The target is the mRNA interferase HigB from Escherichia coli O6:H1.

Target sequence: MHIISKAPFEECARKYPNDALALHSLYRVIKETDFSTPEEMRTAFPNLDNFKYRNKWYVLDVGGNNLRVIAYINFVNKRFFVKHITNHAEYDKLTRYYRENKE

Starting antibody Fv, numbered sequentially along each chain: VH: QVQLVQSGAEVKKPGSSVKVSCKASGGSESLPGSSWVRQAPGQGLEYLGWILPKSGKAKYNEKFKGRVTITADKSTSTAYMELSSLRSEDTAVYYCARGRGVLVFGSGDKIYWGQGTMVTVSS VL: DVVMTQSPLSLPVTLGQPASISCRSSQSLLVFDVSNSLYWFQQRPGQSPRRLIYKASDRDSGVPDRFSGSGSGTDFTLKISRVEAEDVGVYYCMQDIHLLPTFGQGTKLEIK

Predicted starting complex, target first:
């Protein structure tokens, strides 16, 4: 799929260097593999889930659940746009923000 | 117990094909990544390709792209590697491996290996 | 393809002495400027391969601390501080900076 920007991965890897290889593994698979549906993508990433408060937003776990990637994913045009990469505490805060600020 | 059991040794003539099976059990059947490597006698490891068994998506080493096919049967939790147009250079032990990621060997998580399958190509 | 070059290819060592294996890659394995996509495998005679090291320097579970990895970018080293009889086998470096990994040629470690 086309990853719109690498910068969120680079920034997160600097902040969490122990998870940098797991972030790169996720990046490689998504960059070098096209997925046509969320179901097909779950065959590579079994814990892929919908992000409840935004249409076509998804959540992926990284580094044995140390980090979560929140992304907009268009399975028709094969685009992957990272919105956030966070730890659990920041993920809970973001979830609360998006619940209170629905589109 | 997590196990990967491969099919038995095979002796083949040049120009023929071989299909090696790798059956997963004991929880390994749920692992997303499935990879194949080989090792010629007295030589190093060579990566053949990977498959996502649940979707059938696969990628092959360009060296073997025209000759290697990797498939999976979800109902039997079995992956297959088929190598066609066999040459004497294809004589090797063939290994399957499974893990939590598409990149079985690089995730930091446990790697589960098959026992290896000897394929001998000789006239 | 990323070419991985090991040195030496044959390594006879006296029991209890240190051993050192070099691996060089044709391109940098440094990802996000902070981690290396470089691994070390051991294959004992007649056995399936076993990963020893990931991230160039992190030992896998159950790997003795006499094994250590170092290096970054293109040059990497596996060291065994005191070789034991069970260390006989072939050692491979591997990279997976892309989806299709490549291995070094292997280094055969033998007790002399």
């Amino acid at each position: 799929m086309h990853i719109i920007s690498k910068a969120p991965f680079e920034e997160c890897a600097r902040k969490y260097p122990n998870d940098a290889l797991a972030l790169h593994s996720l990046y490689r698979v998504i960059k070098e593999t096209d997925f046509s549906t969320p179901e097909e993508m779950r065959t590579a990433f079994p814990n892929l889930d919908n992000f409840k408060y935004r249409n076509k937003w998804y959540v992926l776990d990284v580094g044995g659940n140390n980090l979560r990637v929140i992304a907009y994913i268009n399975f028709v045009n094969k685009r992957f746009f990272v919105k956030h990469i966070t730890n659990h505490a920041e993920y809970d805060k973001l979830t609360r923000y998006y619940r209170e600020n629905k589109e | 117990q997590v196990q990967l059991v491969q099919s038995g040794a095979e002796v083949k003539k040049p120009g023929s094909s071989v299909k090696v099976s790798c059956k997963a059990s004991g929880g390994s059947e749920s692992l997303p990544g499935s990879s194949w490597v080989r090792q010629a006698p007295g030589q190093g490891l060579e990566y053949l390709g990977w498959i996502l068994p649940k979707s059938g998506k696969a990628k092959y080493n360009e060296k073997f792209k025209g000759r290697v096919t990797i498939t999976a049967d979800k109902s039997t939790s079995t992956a297959y590697m088929e190598l066609s147009s066999l040459r004497s250079e294809d004589t090797a032990v063939y290994y399957c491996a499974r893990g939590r990621g598409v990149l079985v060997f690089g995730s930091g998580d446990k790697i589960y290996w098959g026992q290896g399958t000897m394929v001998t190509v000789s006239s | 393809d990323v070419v991985m070059t090991q040195s030496p290819l044959s390594l006879p060592v006296t029991l209890g002495q240190p051993a050192s294996i070099s691996c060089r890659s044709s391109q940098s394995l440094l990802v996000f400027d902070v981690s290396n996509s470089l691994y070390w495998f051991q294959q004992r005679p007649g056995q399936s391969p076993r990963r020893l090291i990931y991230k160039a320097s992190d030992r896998d579970s159950g790997v003795p601390d006499r094994f250590s990895g170092s290096g970054s970018g293109t040059d990497f080293t596996l060291k065994i501080s005191r070789v034991e009889a069970e260390d006989v086998g072939v050692y491979y470096c591997m990279q997976d900076i892309h989806l299709l990994p490549t291995f070094g040629q292997g280094t055969k470690l033998e007790i002399k």

All structures and outcomes here are computed predictions, not laboratory measurements.

The first mutant combines heavy K57L and light H98Q. Heavy Lys57 lies against HigB's Thr33 and Phe35, hydrogen-bonds to its Asp34 backbone and forms a salt bridge with its Glu40; light His98 grazes target Arg28 and Glu32. The mutant is predicted to bind more weakly, so the starting design remains the template. The leucine still meets Phe35 and Glu40 but loses both polar bonds, which the glutamine's backbone hydrogen bond to Arg28 may not repay.

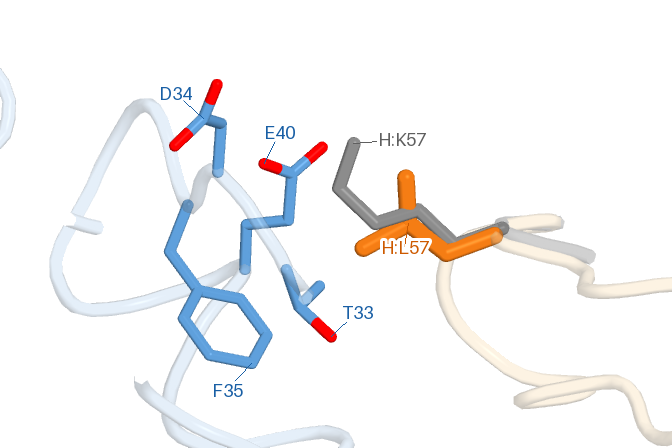
Heavy K57L beside target Thr33, Asp34, Phe35 and Glu40, with the old side chain gray, the new one orange and target residues blue. Throughout, dashed lines are the polar contacts of just the one model drawn; the text follows the consensus of the predictions, so the two can differ.

Heavy K57Y and light H98R revisit those positions, joined by light F32Q and K55D. Light Phe32 nestles among target Lys6, Phe9, Glu10, Ala13, Ala20, Leu23 and His24, while light Lys55 contacts target Leu21 and the Asn18 backbone. Predicted binding is far weaker. No reliable pose emerges, so contacts cannot explain the result, though losing a well-embedded aromatic ring is a plausible cause.

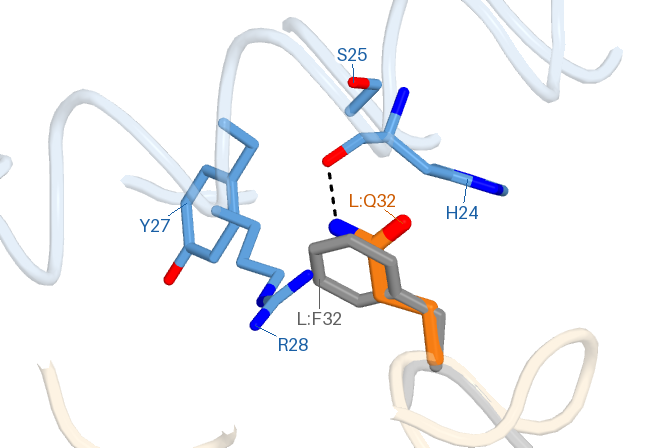
Light F32Q near target His24, Ser25, Tyr27 and Arg28, with the old binder overlaid on the new pose.

Heavy K57T and light D96W replace residues that form salt bridges with target Glu40 and Arg28, respectively. The pair is predicted to be severely damaging. The threonine touches only target Thr33, and the tryptophan holds Arg28 only by a backbone hydrogen bond. Giving up both charge pairs for little new packing may account for the drop.

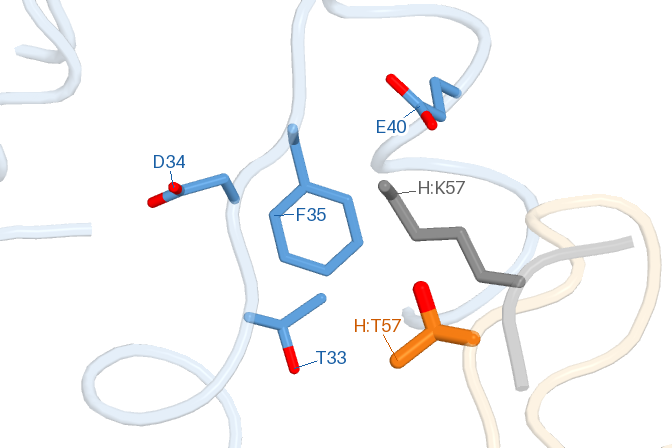
Heavy K57T with target Thr33, Asp34, Phe35 and Glu40.

The next mutant carries heavy G106F with light D96Q and I97L. Heavy Gly106 skims target Leu21, light Asp96 pairs with target Arg28, and light Ile97 brushes target His24 and Arg28. These mutations are predicted to be tolerated, without displacing the template. The phenylalanine covers target Leu21 and Ser25 and the leucine gains a backbone hydrogen bond to His24, perhaps offsetting the lost salt bridge.

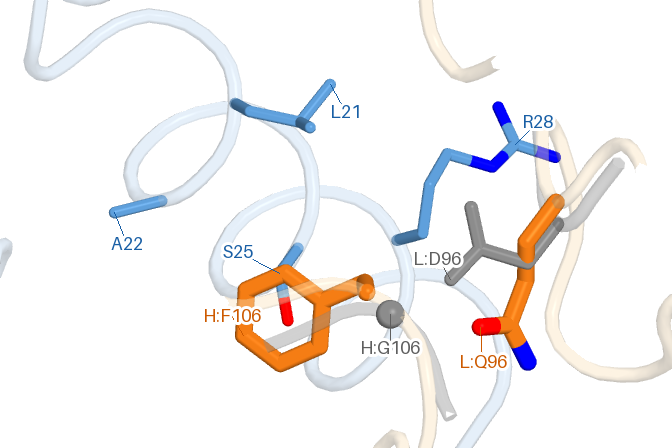
Heavy G106F and light D96Q with target Leu21, Ala22, Ser25 and Arg28.

Heavy G106F returns alongside heavy K57I, which removes the lysine paired with target Glu40, and light L99T, which replaces a leucine resting on target Val29 and Glu32. This mutant is predicted to bind more weakly. On HigB, the isoleucine contacts Thr33, Phe35 and Glu40, the phenylalanine reaches Ser25, and the threonine leaves Val29 while adding a backbone bond to Arg28. Losing the lysine's polar bonds or the Val29 contact could be responsible.

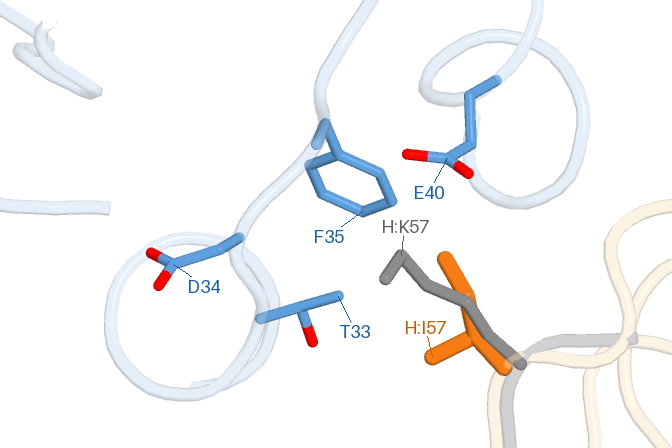
Heavy K57I with target Thr33, Asp34, Phe35 and Glu40.

Light D96Q, I97L and L99T, all near the target helix bearing Arg28, now join heavy V102P, where the valine touches target Val29 and Ala44. The mutant is predicted to bind more tightly and becomes the template. The proline keeps the valine's contacts and may stiffen its loop. Light Leu97 makes backbone hydrogen bonds to target His24 and Arg28, while light Thr99 lies against Arg28, Val29 and Glu32 and hydrogen-bonds to that glutamate. The light mutations each appeared earlier without a net gain, so the proline or the combination may matter.

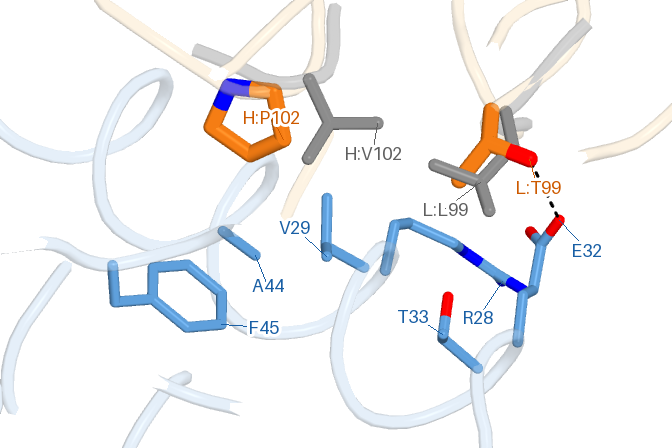
Light L99T and heavy V102P with target Arg28, Val29, Glu32 and Ala44.

On this template come heavy K57L, light S37A and light T99L. They replace the lysine at target Glu40, a serine grazing target Leu21 and the threonine bonded to target Glu32. Predicted binding is about the same, and the template stays. Heavy Leu57 covers target Thr33, Phe35 and Glu40, the alanine remains peripheral, and light Leu99 keeps a backbone bond to Glu32. Neither the lysine's charge nor the threonine's hydroxyl seems essential here.

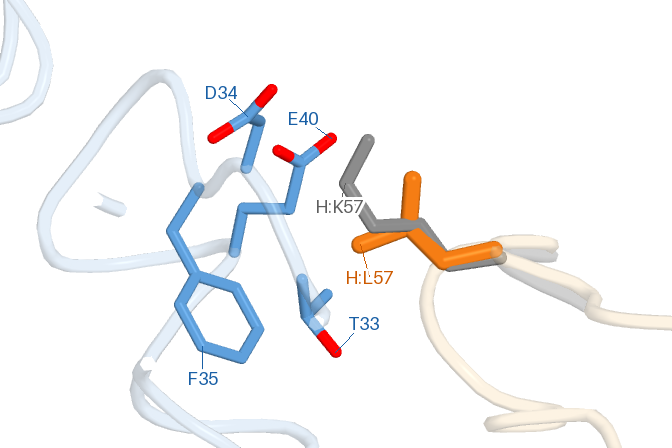
Heavy K57L with target Thr33, Asp34, Phe35 and Glu40.

Heavy P102I changes the proline on target Val29 and Ala44, light V31H a valine on target His24, and light T99V the threonine at target Glu32. Together they are predicted to be damaging. The isoleucine adds target Phe45 and the histidine stays on His24, but light Val99 loses the side-chain hydrogen bond. Elsewhere, heavy Pro32 leaves target Ala44 and Pro46, and light Asp33 approaches the like-charged target Glu10, suggesting that the larger side chains shift the fit.

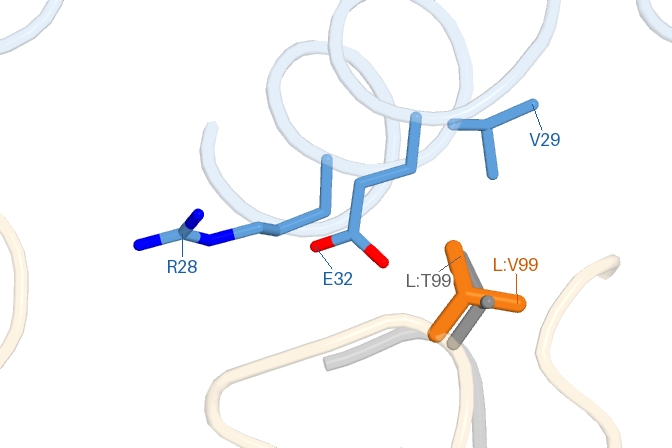
Light T99V with target Arg28, Val29 and Glu32.

Light V31L and K55L alter the valine on target His24 and the lysine at target Asn18 and Leu21. The mutant is predicted to bind more weakly. The leucines retain His24 and Leu21, but the Asn18 hydrogen bond disappears and light Phe32 loses target Lys6 and Ala13. Extra bulk next to that phenylalanine may unsettle it.

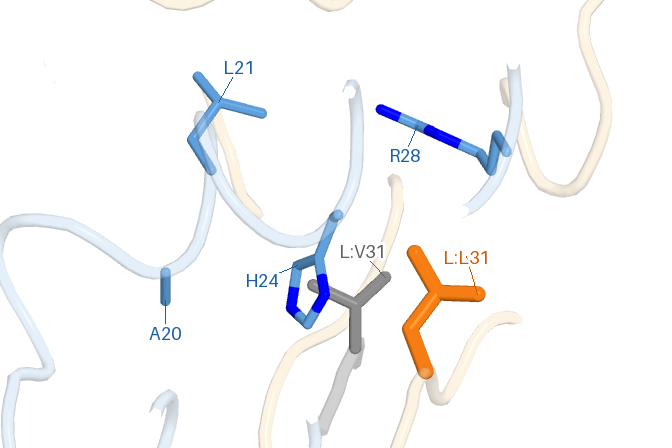
Light V31L with target Ala20, Leu21, His24 and Arg28.

Light V34A shortens a side chain touching target Ala13, Arg14 and Pro17, while light S37T enlarges the serine near target Leu21. The predicted loss of binding is large. The alanine retains only Pro17, the threonine makes little contact, and heavy-chain contacts with target Thr43, Ala44 and Pro46 thin out. The valine's branched side chain probably helps seat its loop, although neither mutation is tested alone.

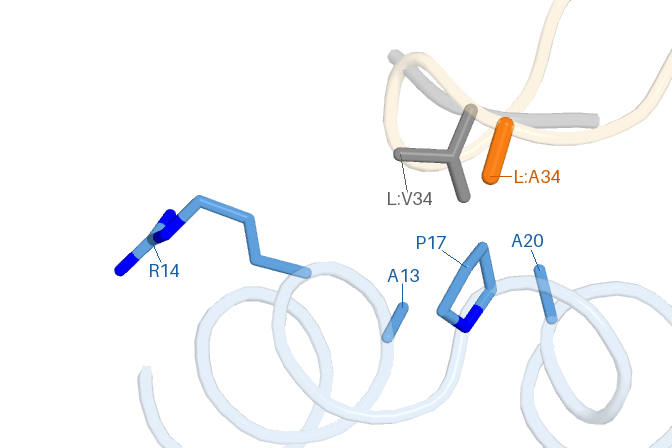
Light V34A with target Ala13, Arg14, Pro17 and Ala20.

Heavy K57I and G106F are next combined with light S37V. In the template, the lysine pairs with target Glu40, the glycine's backbone bonds to target Ser25, and the serine skims target Leu21. The set is predicted to be slightly advantageous and becomes the template. On HigB, the isoleucine spans Thr33, Phe35 and Glu40, the phenylalanine meets His24 and Ser25, and the valine also reaches His24. Added nonpolar contact seems to narrowly outweigh the polar bonds surrendered.

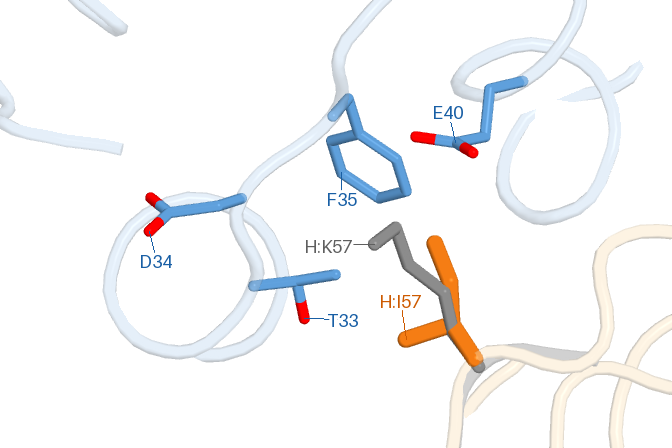
Heavy K57I with target Thr33, Asp34, Phe35 and Glu40.

Heavy P32I and light S35V change two marginal residues: the proline now only brushes target Thr43 and Ala44, and the serine target Ala20 and Leu21. This mutant is predicted to bind more tightly, and both mutations enter the template. The isoleucine settles on target Ala44 and Pro46, and the valine on Ala20. Branched hydrocarbon side chains likely fill the space over these small nonpolar residues.

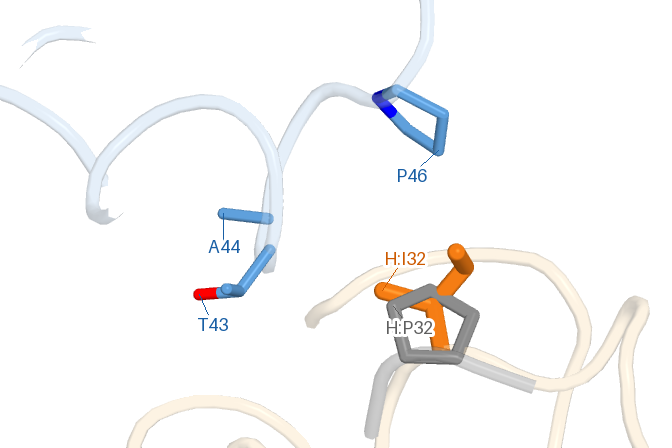
Heavy P32I with target Thr43, Ala44 and Pro46.

Heavy P102I comes with light V34A, V37S and L97I. On HigB, the proline touches Val29 and Ala44, light Val34 meets Ala13 and Arg14, and light Val37 and Leu97 both engage His24. Weaker binding is predicted. Heavy Ile102 loses Ala44, the alanine loses Arg14 and the serine leaves His24, though light Ile97 keeps its backbone bond. Reduced packing at several sites is the likely cost.

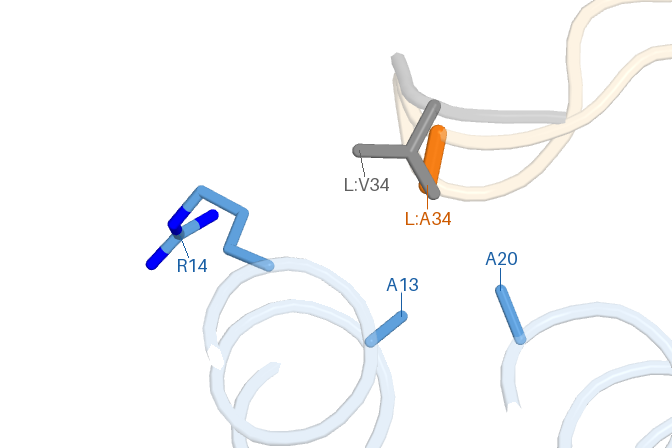
Light V34A with target Ala13, Arg14 and Ala20.

Heavy I32Y replaces the isoleucine on target Ala44 and Pro46, while heavy S107F and light Y39L alter residues at the fringe of target Leu21. The combination is predicted to be damaging. Neither heavy Tyr32 nor light Leu39 holds a stable contact, and heavy Phe107 gains Leu21 as heavy Phe106 loses it. The new phenylalanine thus appears to add little, while the tyrosine may fit its site poorly.

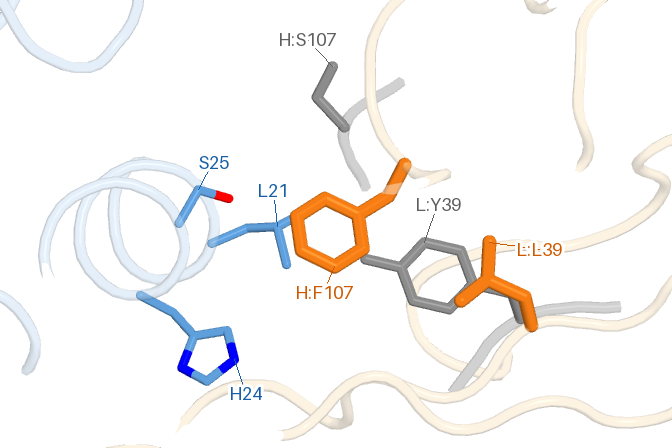
Heavy S107F and light Y39L with target Leu21, His24 and Ser25.

Another mutant joins heavy S55Y and I57R to light V31T and K55I. On the target, the serine hydrogen-bonds to Thr43, the isoleucine covers Thr33, Phe35 and Glu40, the valine touches His24, and the lysine Leu21. It is predicted to bind far more weakly. The tyrosine reaches Phe35 and Glu40, but the arginine bonds only to the target Asp34 backbone, and heavy Lys59 loses its salt bridge to target Glu32. Both new light residues keep their partners, so the heavy loop may be at fault, though no mutation is isolated.

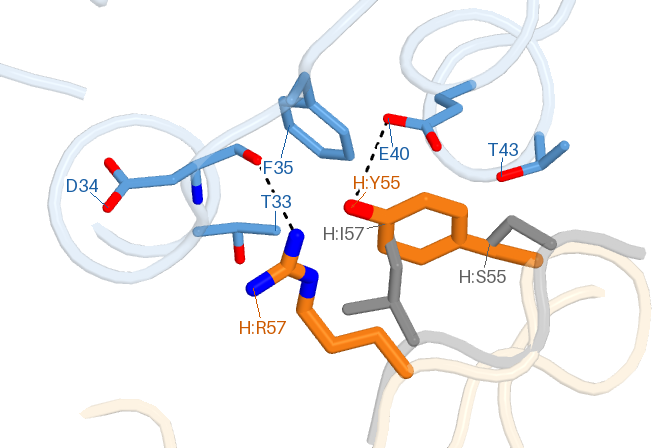
Heavy S55Y and I57R with target Thr33, Asp34, Phe35, Glu40 and Thr43.

Heavy E29F changes a residue with no lasting contact, heavy F106E the ring on target Leu21, His24 and Ser25, and light T99L the threonine at target Arg28, Val29 and Glu32. The mutations are predicted to be tolerated, leaving the template unchanged. Heavy Phe29 stays unengaged, and the leucine keeps Val29 and Glu32. Heavy Glu106 hydrogen-bonds to Ser25 and forms a salt bridge with Arg28, plausibly compensating for the lost ring.

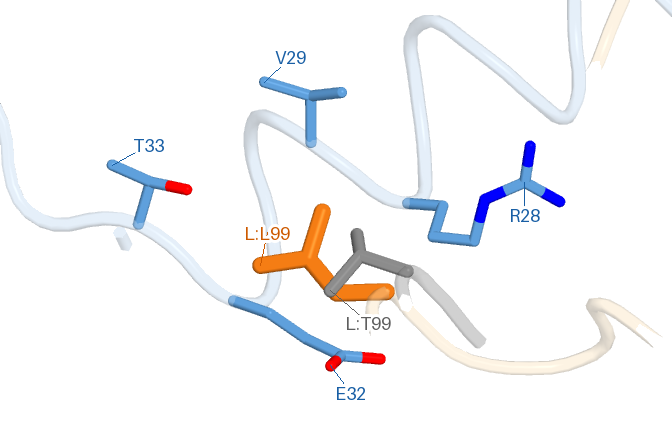
Light T99L with target Arg28, Val29, Glu32 and Thr33.

The best design carries heavy P32I, K57I, V102P and G106F with light S35V, S37V, D96Q, I97L and L99T. It has a confidently modelled interface and is predicted to bind far more tightly than the start.

Final sequence: VH: QVQLVQSGAEVKKPGSSVKVSCKASGGSESLIGSSWVRQAPGQGLEYLGWILPKSGIAKYNEKFKGRVTITADKSTSTAYMELSSLRSEDTAVYYCARGRGPLVFFSGDKIYWGQGTMVTVSS VL: DVVMTQSPLSLPVTLGQPASISCRSSQSLLVFDVVNVLYWFQQRPGQSPRRLIYKASDRDSGVPDRFSGSGSGTDFTLKISRVEAEDVGVYYCMQQLHTLPTFGQGTKLEIK

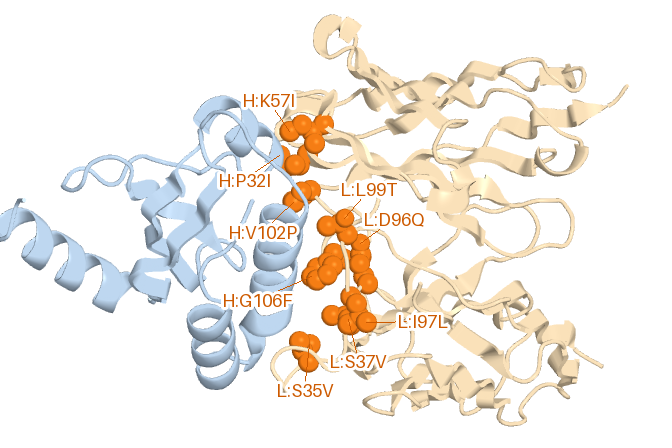
The final complex, with HigB pale blue, the binder pale orange and side chains that differ from the start as orange spheres.

The predictions favor compact nonpolar side chains along HigB's helices, supported by hydrogen bonds; because mutations came in groups, individual preferences remain inferences. On the light chain, they favor aromatic Phe32 against target Phe9, Ala13, Leu23 and His24, valines at 31, 34, 35 and 37, and Lys55 beside target Leu21. Light residues 96 to 99 supply hydrogen bonds, many through backbone atoms, to target His24, Arg28 and Glu32, with threonine or leucine acceptable at 99.

On the heavy chain, they favor Ile32 on target Ala44 and Pro46, Pro102 on target Val29 and Ala44, and Ser55 bonded to target Thr43. Heavy 57 can be lysine or an aliphatic residue, apparently provided it spans target Thr33, Phe35 and Glu40, and heavy 106 accepts phenylalanine or glutamate.

Changes to avoid are those that accompany weaker predicted binding: shrinking light Val34, replacing light Val31, Phe32 or Lys55, exchanging heavy Pro102 for isoleucine, and placing large aromatics at heavy 32, heavy 55 or light 96.